The starting design was a 120-residue nanobody against a SiaC family regulatory phosphoprotein domain-containing protein from Bacteroidota, possibly represented here by a single domain. No experiments stand behind the structures or binding outcomes described; all are predictions.

Target sequence: MENISIKSSPETPYFPEVNFDSSTGICEIAGESYMEETYKFYLPLTTWIKEYISTIKKSIELNIKLIYLNTSSTKCILDILETLKDYEDDGGQVRVVWYYDKEDPDMIDEVEDFEAESGIKIELHELV

Starting nanobody: QVQLQESGGGLVQPGGSLRLSCAASGSIFLILGMGWYRQAPGKQREQVATIALGEGPDYADSVKGRFTISRDNAKNTVYLQMNSLKPEDTAVYYCNAEYISESGKTDDSWGQGTQVTVSS

Here is the predicted structure of the unmutated complex.
């Protein structure tokens, strides 16, 4: 299966950078996410993860370096986390890491909400 | 606006090969999918082959094993390698691209079509 690579652009700062690597199972979403047509952007990402789970069936590590999410992006991230929780419940190896800015304590509360809603463990690491 | 530039059509004998290409240009942030459709005289336009971000290729049953779609993401270009061509493959072939523009809007564009004629 092919990798996903989406670069951030100054002209479209409301779309995050994405790097999903099928050879390693390492997935990264970074930046800010506040686009209007959120489902169109995130659908390929969710689809990719489901394909990885169904075909490759190896470990997945999701590294989230989002510093801002609007409401629709929050829903899409939760859908990804729920997909990963289902994989973990089915015996899959999953690791979710959220990198936060120490100067944004509200993000810690948001991550705790994601953890409670999805049921998946999220490791918090300080973004350096 | 996004424009699609198609090339590679023509006249070929049965059993022959052609390679179509389609390049998307304009205000594009992200290509969500690209593909080929065809329309023969008196028939409706039908899907031939498509490739979407995060997925592998999808083919119409009538072309499986004979046609191969591929993409070059750096060039926003899709290719259709058509092998073992048959008279029933004669049609106008249209490229379609679904994309997110630099304004953040989702839209799709069609090419003007390229004629493929398979006849002895």
């Amino acid at each position: 299966m092919e990798n996903i690579s989406i670069k951030s652009s100054p002209e479209t700062p409301y779309f995050p950078e994405v790097n999903f690597d099928s050879s390693t199972g390492i997935c990264e979403i970074a930046g800010e996410s506040y686009m209007e047509e959120t489902y169109k952007f995130y659908l390929p990402l969710t689809t990719w993860i489901k394909e990885y789970i169904s075909t490759i069936k190896k470990s997945i590590e999701l590294n989230i370096k989002l510093i801002y999410l609007n409401t629709s992006s929050t829903k899409c991230i939760l859908d990804i986390l729920e997909t990963l929780k289902d994989y973990e419940d089915d015996g899959g190896q999953v690791r979710v890491v959220w990198y936060y800015d120490k100067e944004d304590p509200d993000m810690i509360d948001e991550v705790e909400d994601f953890e409670a809603e999805s049921g998946i463990k999220i490791e918090l690491h300080e973004l350096v | 606006q996004v424009q699609l530039q198609e090339s590679g059509g023509g006249l070929v004998q049965p059993g022959g090969s052609l390679r179509l290409s389609c390049a998307a240009s304009g205000s594009i942030f992200l290509i969500l999918g690209m593909g080929w459709y065809r329309q023969a005289p008196g028939k409706q336009r039908e899907q031939v082959a498509t490739i979407a971000l995060g997925e592998g290729p999808d083919y119409a049953d009538s072309v499986k094993g004979r046609f191969t779609i591929s993409r070059d993401n750096a060039k926003n270009t899709v290719y259709l390698q058509m092998n073992s061509l048959k008279p029933e493959d004669t049609a106008v072939y249209y490229c379609n691209a679904e994309y997110i523009s630099e304004s953040g809007k989702t839209d799709d564009s069609w090419g003007q079509g390229t004629q493929v004629t398979v006849s002895s």

Residues are numbered sequentially along each chain, without an antibody numbering scheme. The nanobody sat on a hydrophobic patch around target I6, F15 and F41, covering it with F29 and L30 from CDR1 and I100 from CDR3. In CDR2, L53 and E55 rested against a target helix at P44 and T47. CDR3 residues 102 to 104 made backbone hydrogen bonds to target Y14, and T106 bonded to target E37. Salt bridges joined binder E98 to target K40 and framework residue R71 to target E2.

## Mutant 1: L30F+E55Y

L30F+E55Y was predicted to impair binding severely. Binder L30 had lain against target I6 and F41, and E55 against target T47. With aromatic rings at both positions, the nanobody could not be placed reliably. Crowding was plausible, but neither change could be singled out, and the starting sequence remained the working design.

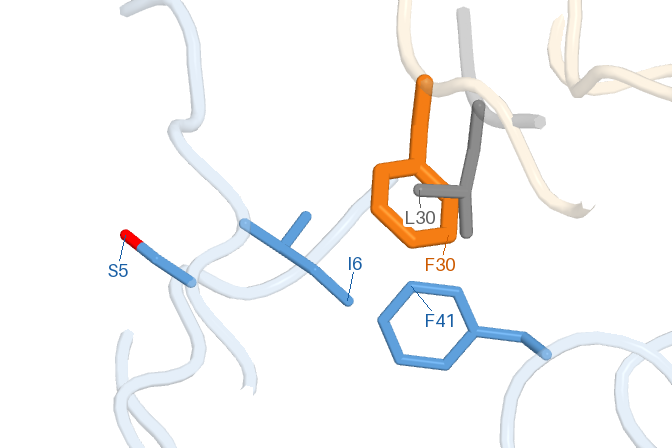
L30F beside target S5, I6 and F41, with the old side chain in gray, the new one in orange and target residues in blue. In every panel, a dashed line is a polar contact in that particular model; a bond that most other predictions lack is treated as absent in the text.

## Mutant 2: L53F+K105L

L53F+K105L was expected to reduce affinity sharply and was dropped. Binder L53 had rested on target P44, while K105 only grazed target E37. The mutant had no dependable binding position, leaving it unclear whether the larger ring in CDR2 or the loss of positive charge near an acidic loop mattered more.

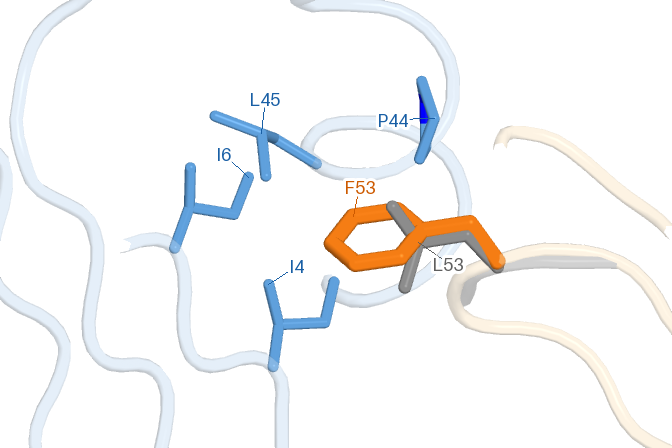
L53F, laid onto the earlier design's pose, with target I4, I6, P44 and L45.

## Mutant 3: E98F

The single change E98F was predicted to be highly damaging. It removed the CDR3 carboxylate that had paired with target K40, and no convincing complex emerged. Phenylalanine cannot balance a lysine's charge, so the lost salt bridge was a likely cause, although the ring's bulk may have contributed. The working design kept E98.

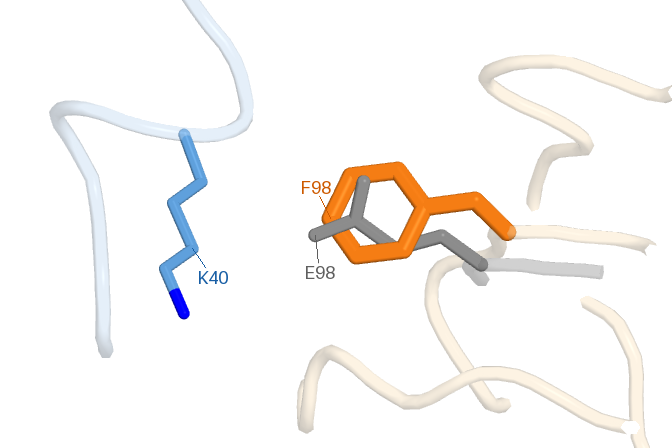
Binder change E98F next to target K40.

## Mutant 4: L32W+E102I

For L32W+E102I, a large loss of affinity was predicted, and neither change was kept. Binder L32 had brushed target K40 and P44. E102 had made a backbone hydrogen bond to target Y14 while lying near the like charge of target E11. Isoleucine would remove that repulsion, but any benefit was hidden in a double mutant whose placement was too uncertain to interpret.

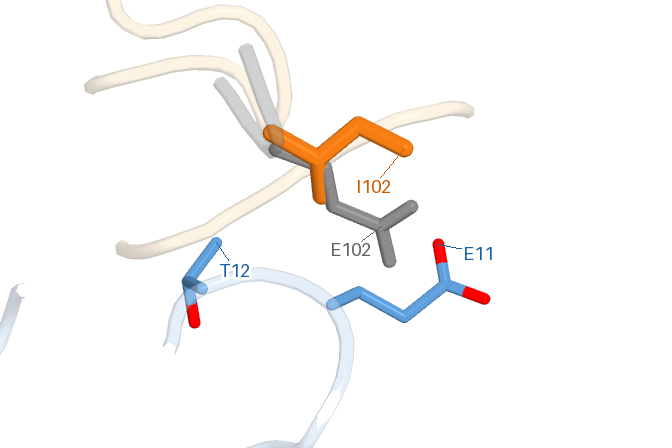
E102I, superimposed on the earlier design's pose, near target E11 and T12.

## Mutant 5: L30Y

L30Y alone was predicted to impair binding greatly, so leucine stayed. The original side chain had fitted against target I6 and F41, whereas the tyrosine mutant found no trustworthy fit. This suggested that a rigid ring with a polar tip suited that part of the hydrophobic patch less well than leucine did.

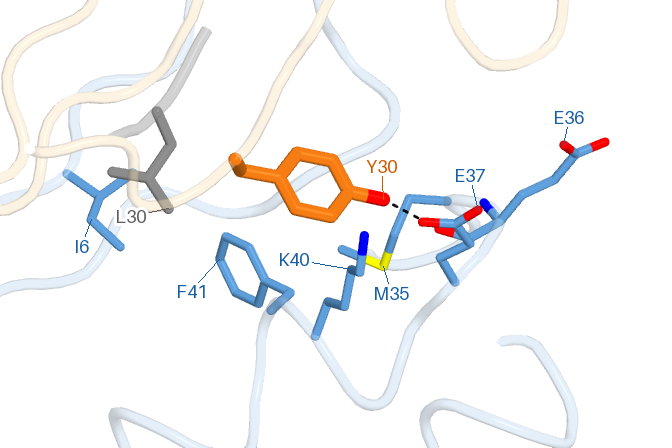
L30Y with target I6, M35, E36, E37, K40 and F41.

## Mutant 6: L32V

L32V was expected to reduce affinity substantially and was set aside. Binder L32 had made only glancing contact with target K40 and P44, yet shortening it left the complex poorly defined. Those contacts did not explain so large an effect. One possibility was that valine, which branches close to the backbone, disturbed the shape of CDR1.

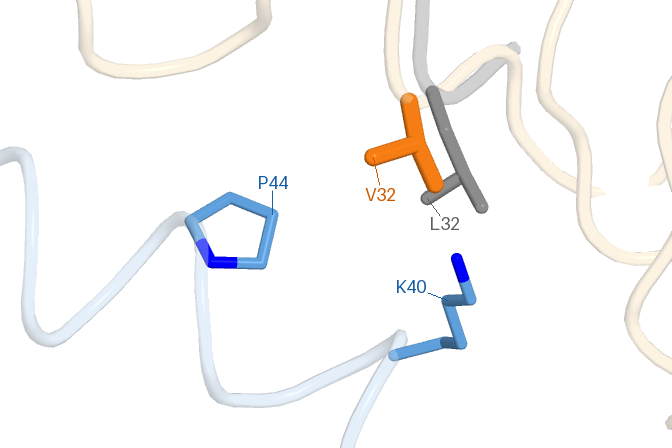
Binder change L32V beside target K40 and P44.

## Mutant 7: L53M+K105N

Together, L53M+K105N were predicted to be very damaging, and the working design stood. A flexible methionine replaced the branched leucine on target P44, and a neutral amide replaced the lysine near target E37. No reliable new contacts could be read. Because the same two positions had changed together in mutant 2, their effects remained entangled.

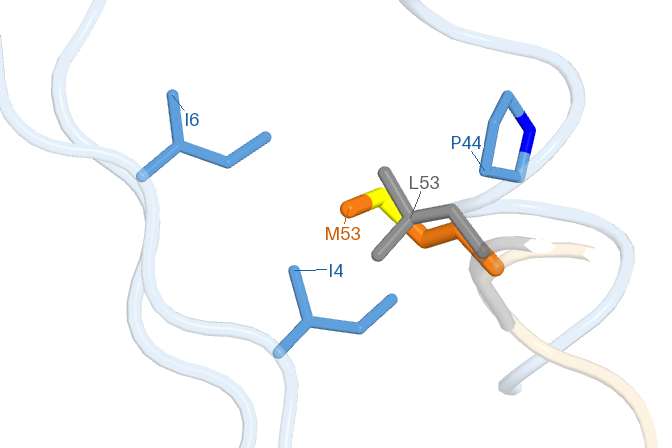
L53M among target I4, I6 and P44.

## Mutant 8: L30A+G104D

With L30A+G104D, binding was predicted to be severely impaired, and the pair was rejected. Alanine removed most of the side chain that had covered target I6 and F41. Aspartate added a charge where glycine had bonded through its backbone to target Y14. Lost hydrophobic packing was a reasonable suspect, but the nanobody had no settled position and the two changes could not be separated.

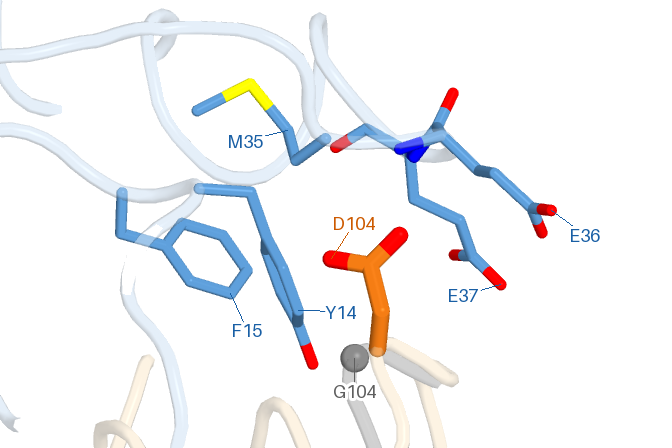
G104D, laid onto the earlier design's pose, with target Y14, F15, M35, E36 and E37.

## Mutant 9: T106S

T106S was predicted to improve binding and entered the working design. Threonine had hydrogen-bonded to target E37, including through its backbone, and leaned on target K40. Serine lost the backbone bond but kept the other and packed against both residues. Elsewhere, binder G54 gained a backbone-to-backbone hydrogen bond with target E2. Removing a methyl group while retaining the hydroxyl may have let the nanobody settle more comfortably.

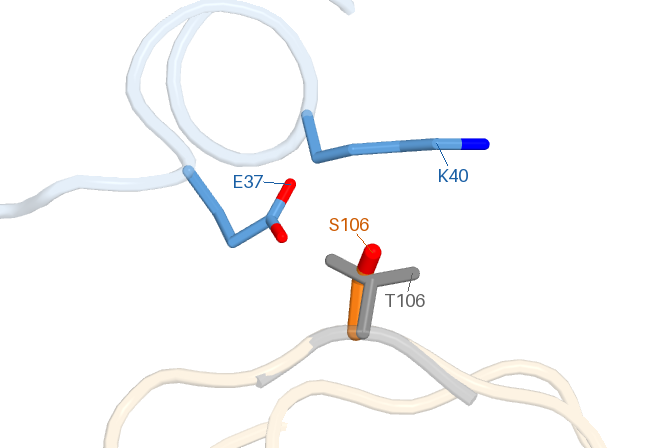
Binder change T106S against target E37 and K40.

## Mutant 10: F29S

Relative to the new working design, F29S was expected to reduce affinity. The phenylalanine had spanned target I6, T12, F15 and F41, whereas serine reached only F15. Binder I100 also lost its contact with F15. An unfavorable approach between binder E55 and target E51 disappeared, but that apparently did not make up for the lost packing, and F29 was retained.

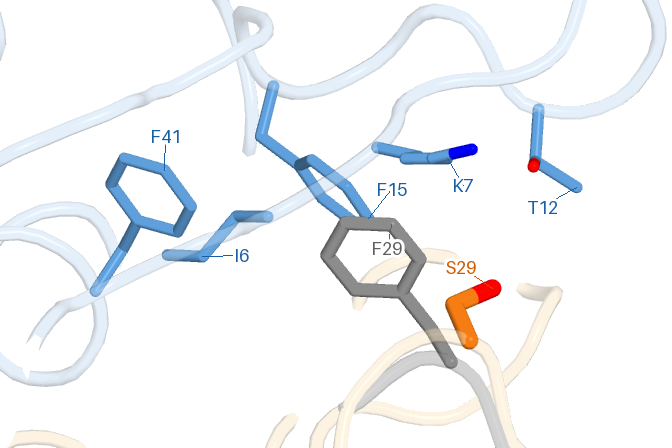
F29S with target I6, K7, T12, F15 and F41.

## Mutant 11: K105G

K105G was predicted to be damaging and was not carried forward. Lysine had scarcely met target E37, and glycine made no consistent target contact, so direct interactions explained little. Glycine may have loosened CDR3, or the lysine may have offered some longer-range attraction to this acidic surface.

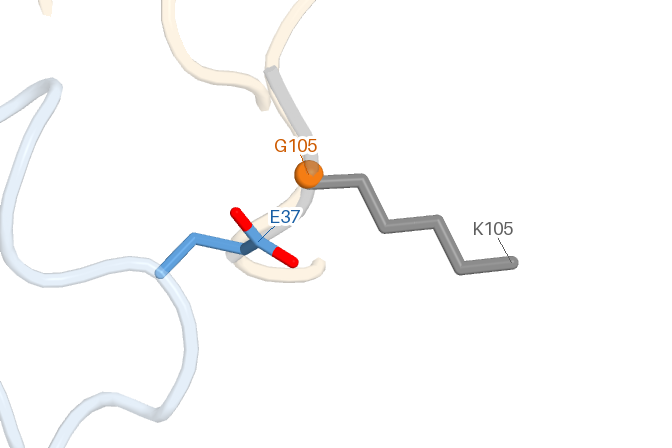
Binder change K105G near target E37.

## Mutant 12: G54F+I100L

G54F+I100L brought a steep fall in expected affinity, leaving the working design unchanged. Binder G54 had shared a backbone hydrogen bond with target E2, and I100 had sat against target F15 and F41. The mutant yielded no credible arrangement. Replacing glycine with a large ring was chemically the more drastic change, though this pair alone could not assign the cause.

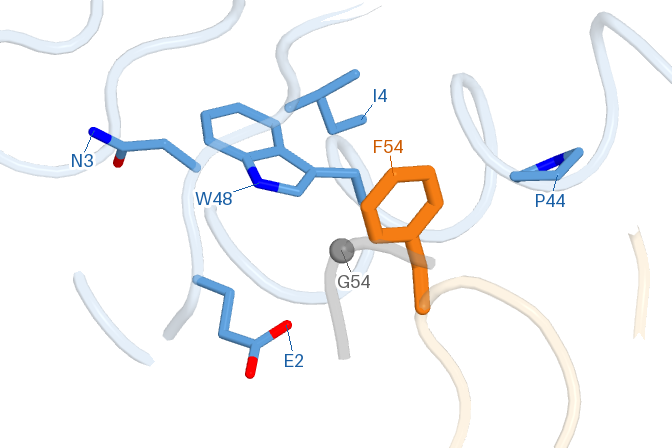
G54F beside target E2, N3, I4, P44 and W48.

## Mutant 13: G54N

On its own, G54N was predicted to impair binding severely, and glycine was kept. In place of a complex with a backbone bond to target E2, there was only an uncertain placement. Together with the preceding mutant, this suggested that binder position 54 had little room for a side chain, or needed a backbone conformation that glycine adopts most easily.

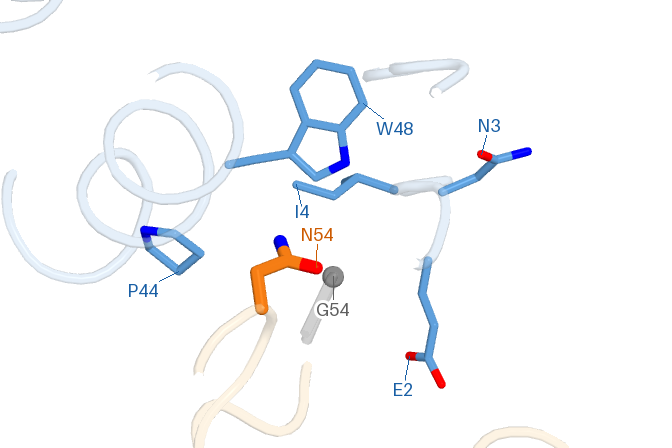
G54N with target E2, N3, I4, P44 and W48.

## Mutant 14: I100V

I100V was predicted to be strongly damaging and was discarded. Valine is just one carbon smaller than the isoleucine that had touched target F15 and F41, yet the nanobody no longer had a well-defined position. Binder residue 100 probably needed enough length to reach those two rings.

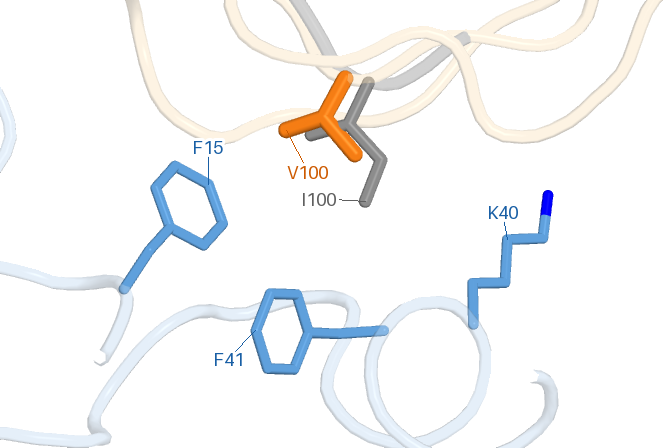
Binder change I100V facing target F15, K40 and F41.

## Mutant 15: I100L+G104D

I100L+G104D was expected to enhance affinity, and both changes joined T106S in the working design. Leucine preserved the contacts with target F15 and F41 and added E37 and K40. G104 had by then only skimmed target Y14, F15 and E37. Aspartate nestled against Y14, F15, M35 and E36 and hydrogen-bonded to the backbone of E36 and E37. Backbone amides are good partners for a carboxylate, which may have offset the nearby negative charge of E36.

Elsewhere, binder E55 regained contact with target T47 and moved clear of E51, while binder L30 lost target F41 and G54 lost its bond to target E2. Neither change could take sole credit. Both had appeared in damaging pairs, which suggested that their partners there, G54F and L30A, had been the liabilities.

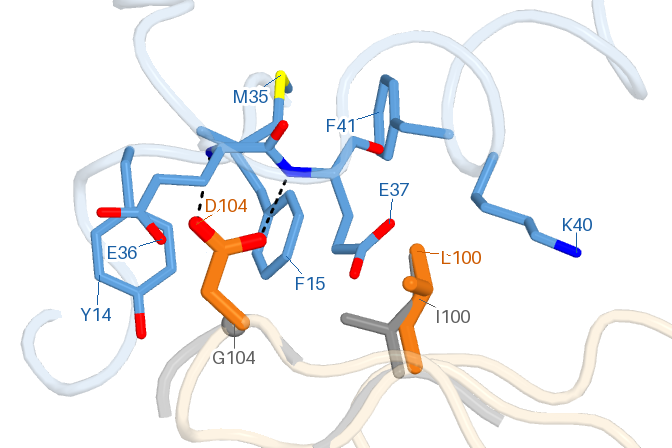
I100L+G104D with target Y14, F15, M35, E36, E37, K40 and F41.

## Mutant 16: F29L+L100T

F29L+L100T was predicted to impair binding greatly and was not adopted. Both original side chains had touched target F15 and F41. In the mutant, the nanobody sat differently, with L29 against target Y39 and K40, and T100 against Y39. Shrinking both residues while making one polar probably removed the packing that had held it over the aromatic patch.

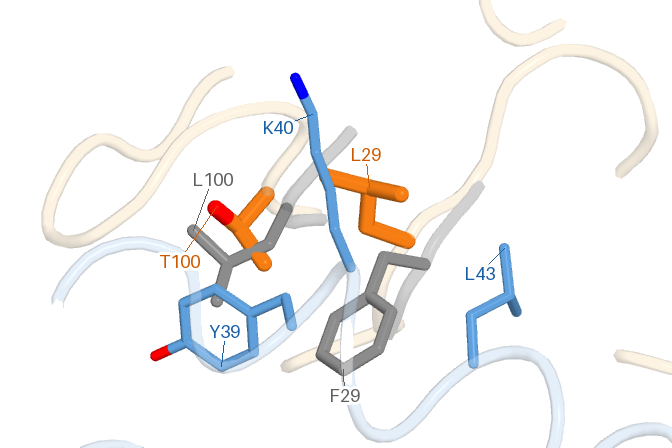
F29L+L100T, with the old binder laid onto the new pose, beside target Y39, K40 and L43.

## Mutant 17: D104N+S106G

D104N+S106G was expected to reduce affinity sharply, so D104 and S106 stayed. Asparagine kept the bond to the backbone of target E36 but lost the one to E37, along with the F15 contact. Glycine gave up serine's hydrogen bond to target E37 and hardly reached E37 or K40. Both changes thus removed bonds to E37, a plausible explanation, although their separate shares were unknown.

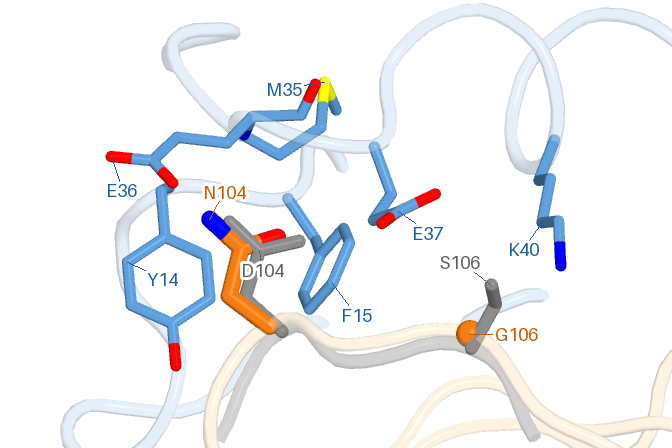
D104N+S106G alongside target Y14, F15, M35, E36, E37 and K40.

## Mutant 18: L30W

L30W was predicted to be highly damaging and was rejected. Tryptophan retained leucine's contact with target I6, reached P44 and hydrogen-bonded to the backbone of F41. However, binder L53 exchanged target I4 for L43, E55 left target T47, and R71 lost its salt bridge with target E2. The large ring appeared to gain local contacts at the cost of displacing other parts of the interface.

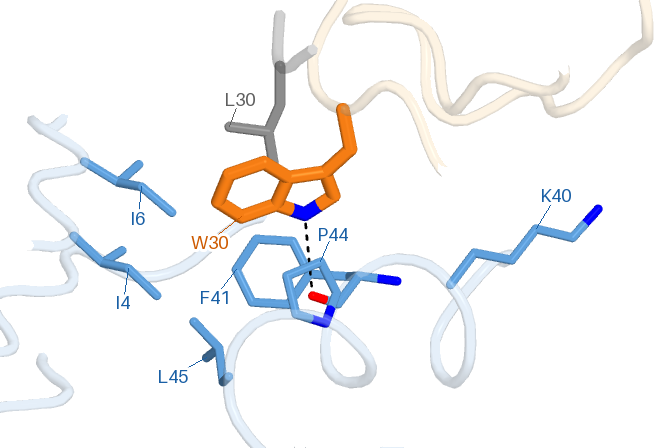
L30W among target I4, I6, K40, F41, P44 and L45.

## The final design and the target's preferences

The best design overall carried I100L+G104D+T106S. It was predicted to bind far better than the starting nanobody, with a confidently modelled interface.

Final nanobody: QVQLQESGGGLVQPGGSLRLSCAASGSIFLILGMGWYRQAPGKQREQVATIALGEGPDYADSVKGRFTISRDNAKNTVYLQMNSLKPEDTAVYYCNAEYLSESDKSDDSWGQGTQVTVSS

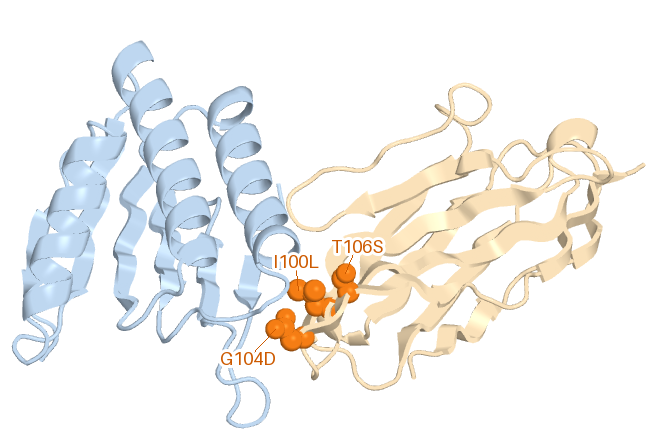
The whole final complex, with the target in pale blue, the binder in pale orange and side chains that differ from the start as orange spheres.

The predictions favored closely sized hydrophobic side chains over target I6, F15 and F41: phenylalanine at binder position 29, leucine at 30, and a side chain with sufficient reach at 100, where the best design had leucine. Along the target loop from M35 to E37, they favored compact hydrogen-bonding groups, namely aspartate at binder position 104, tested favorably only alongside L100, and serine at 106. The best design also preserved the salt bridges from binder E98 to target K40 and from R71 to target E2.

The predictions argued against aromatic residues at binder positions 30 and 98, smaller residues at 29 or 100, and replacing G54. They also favored keeping L32 and K105, whose modest contacts understated the predicted cost of changing them. Binder L53, E55 and E102 were changed only in damaging pairs, so their individual preferences remained open.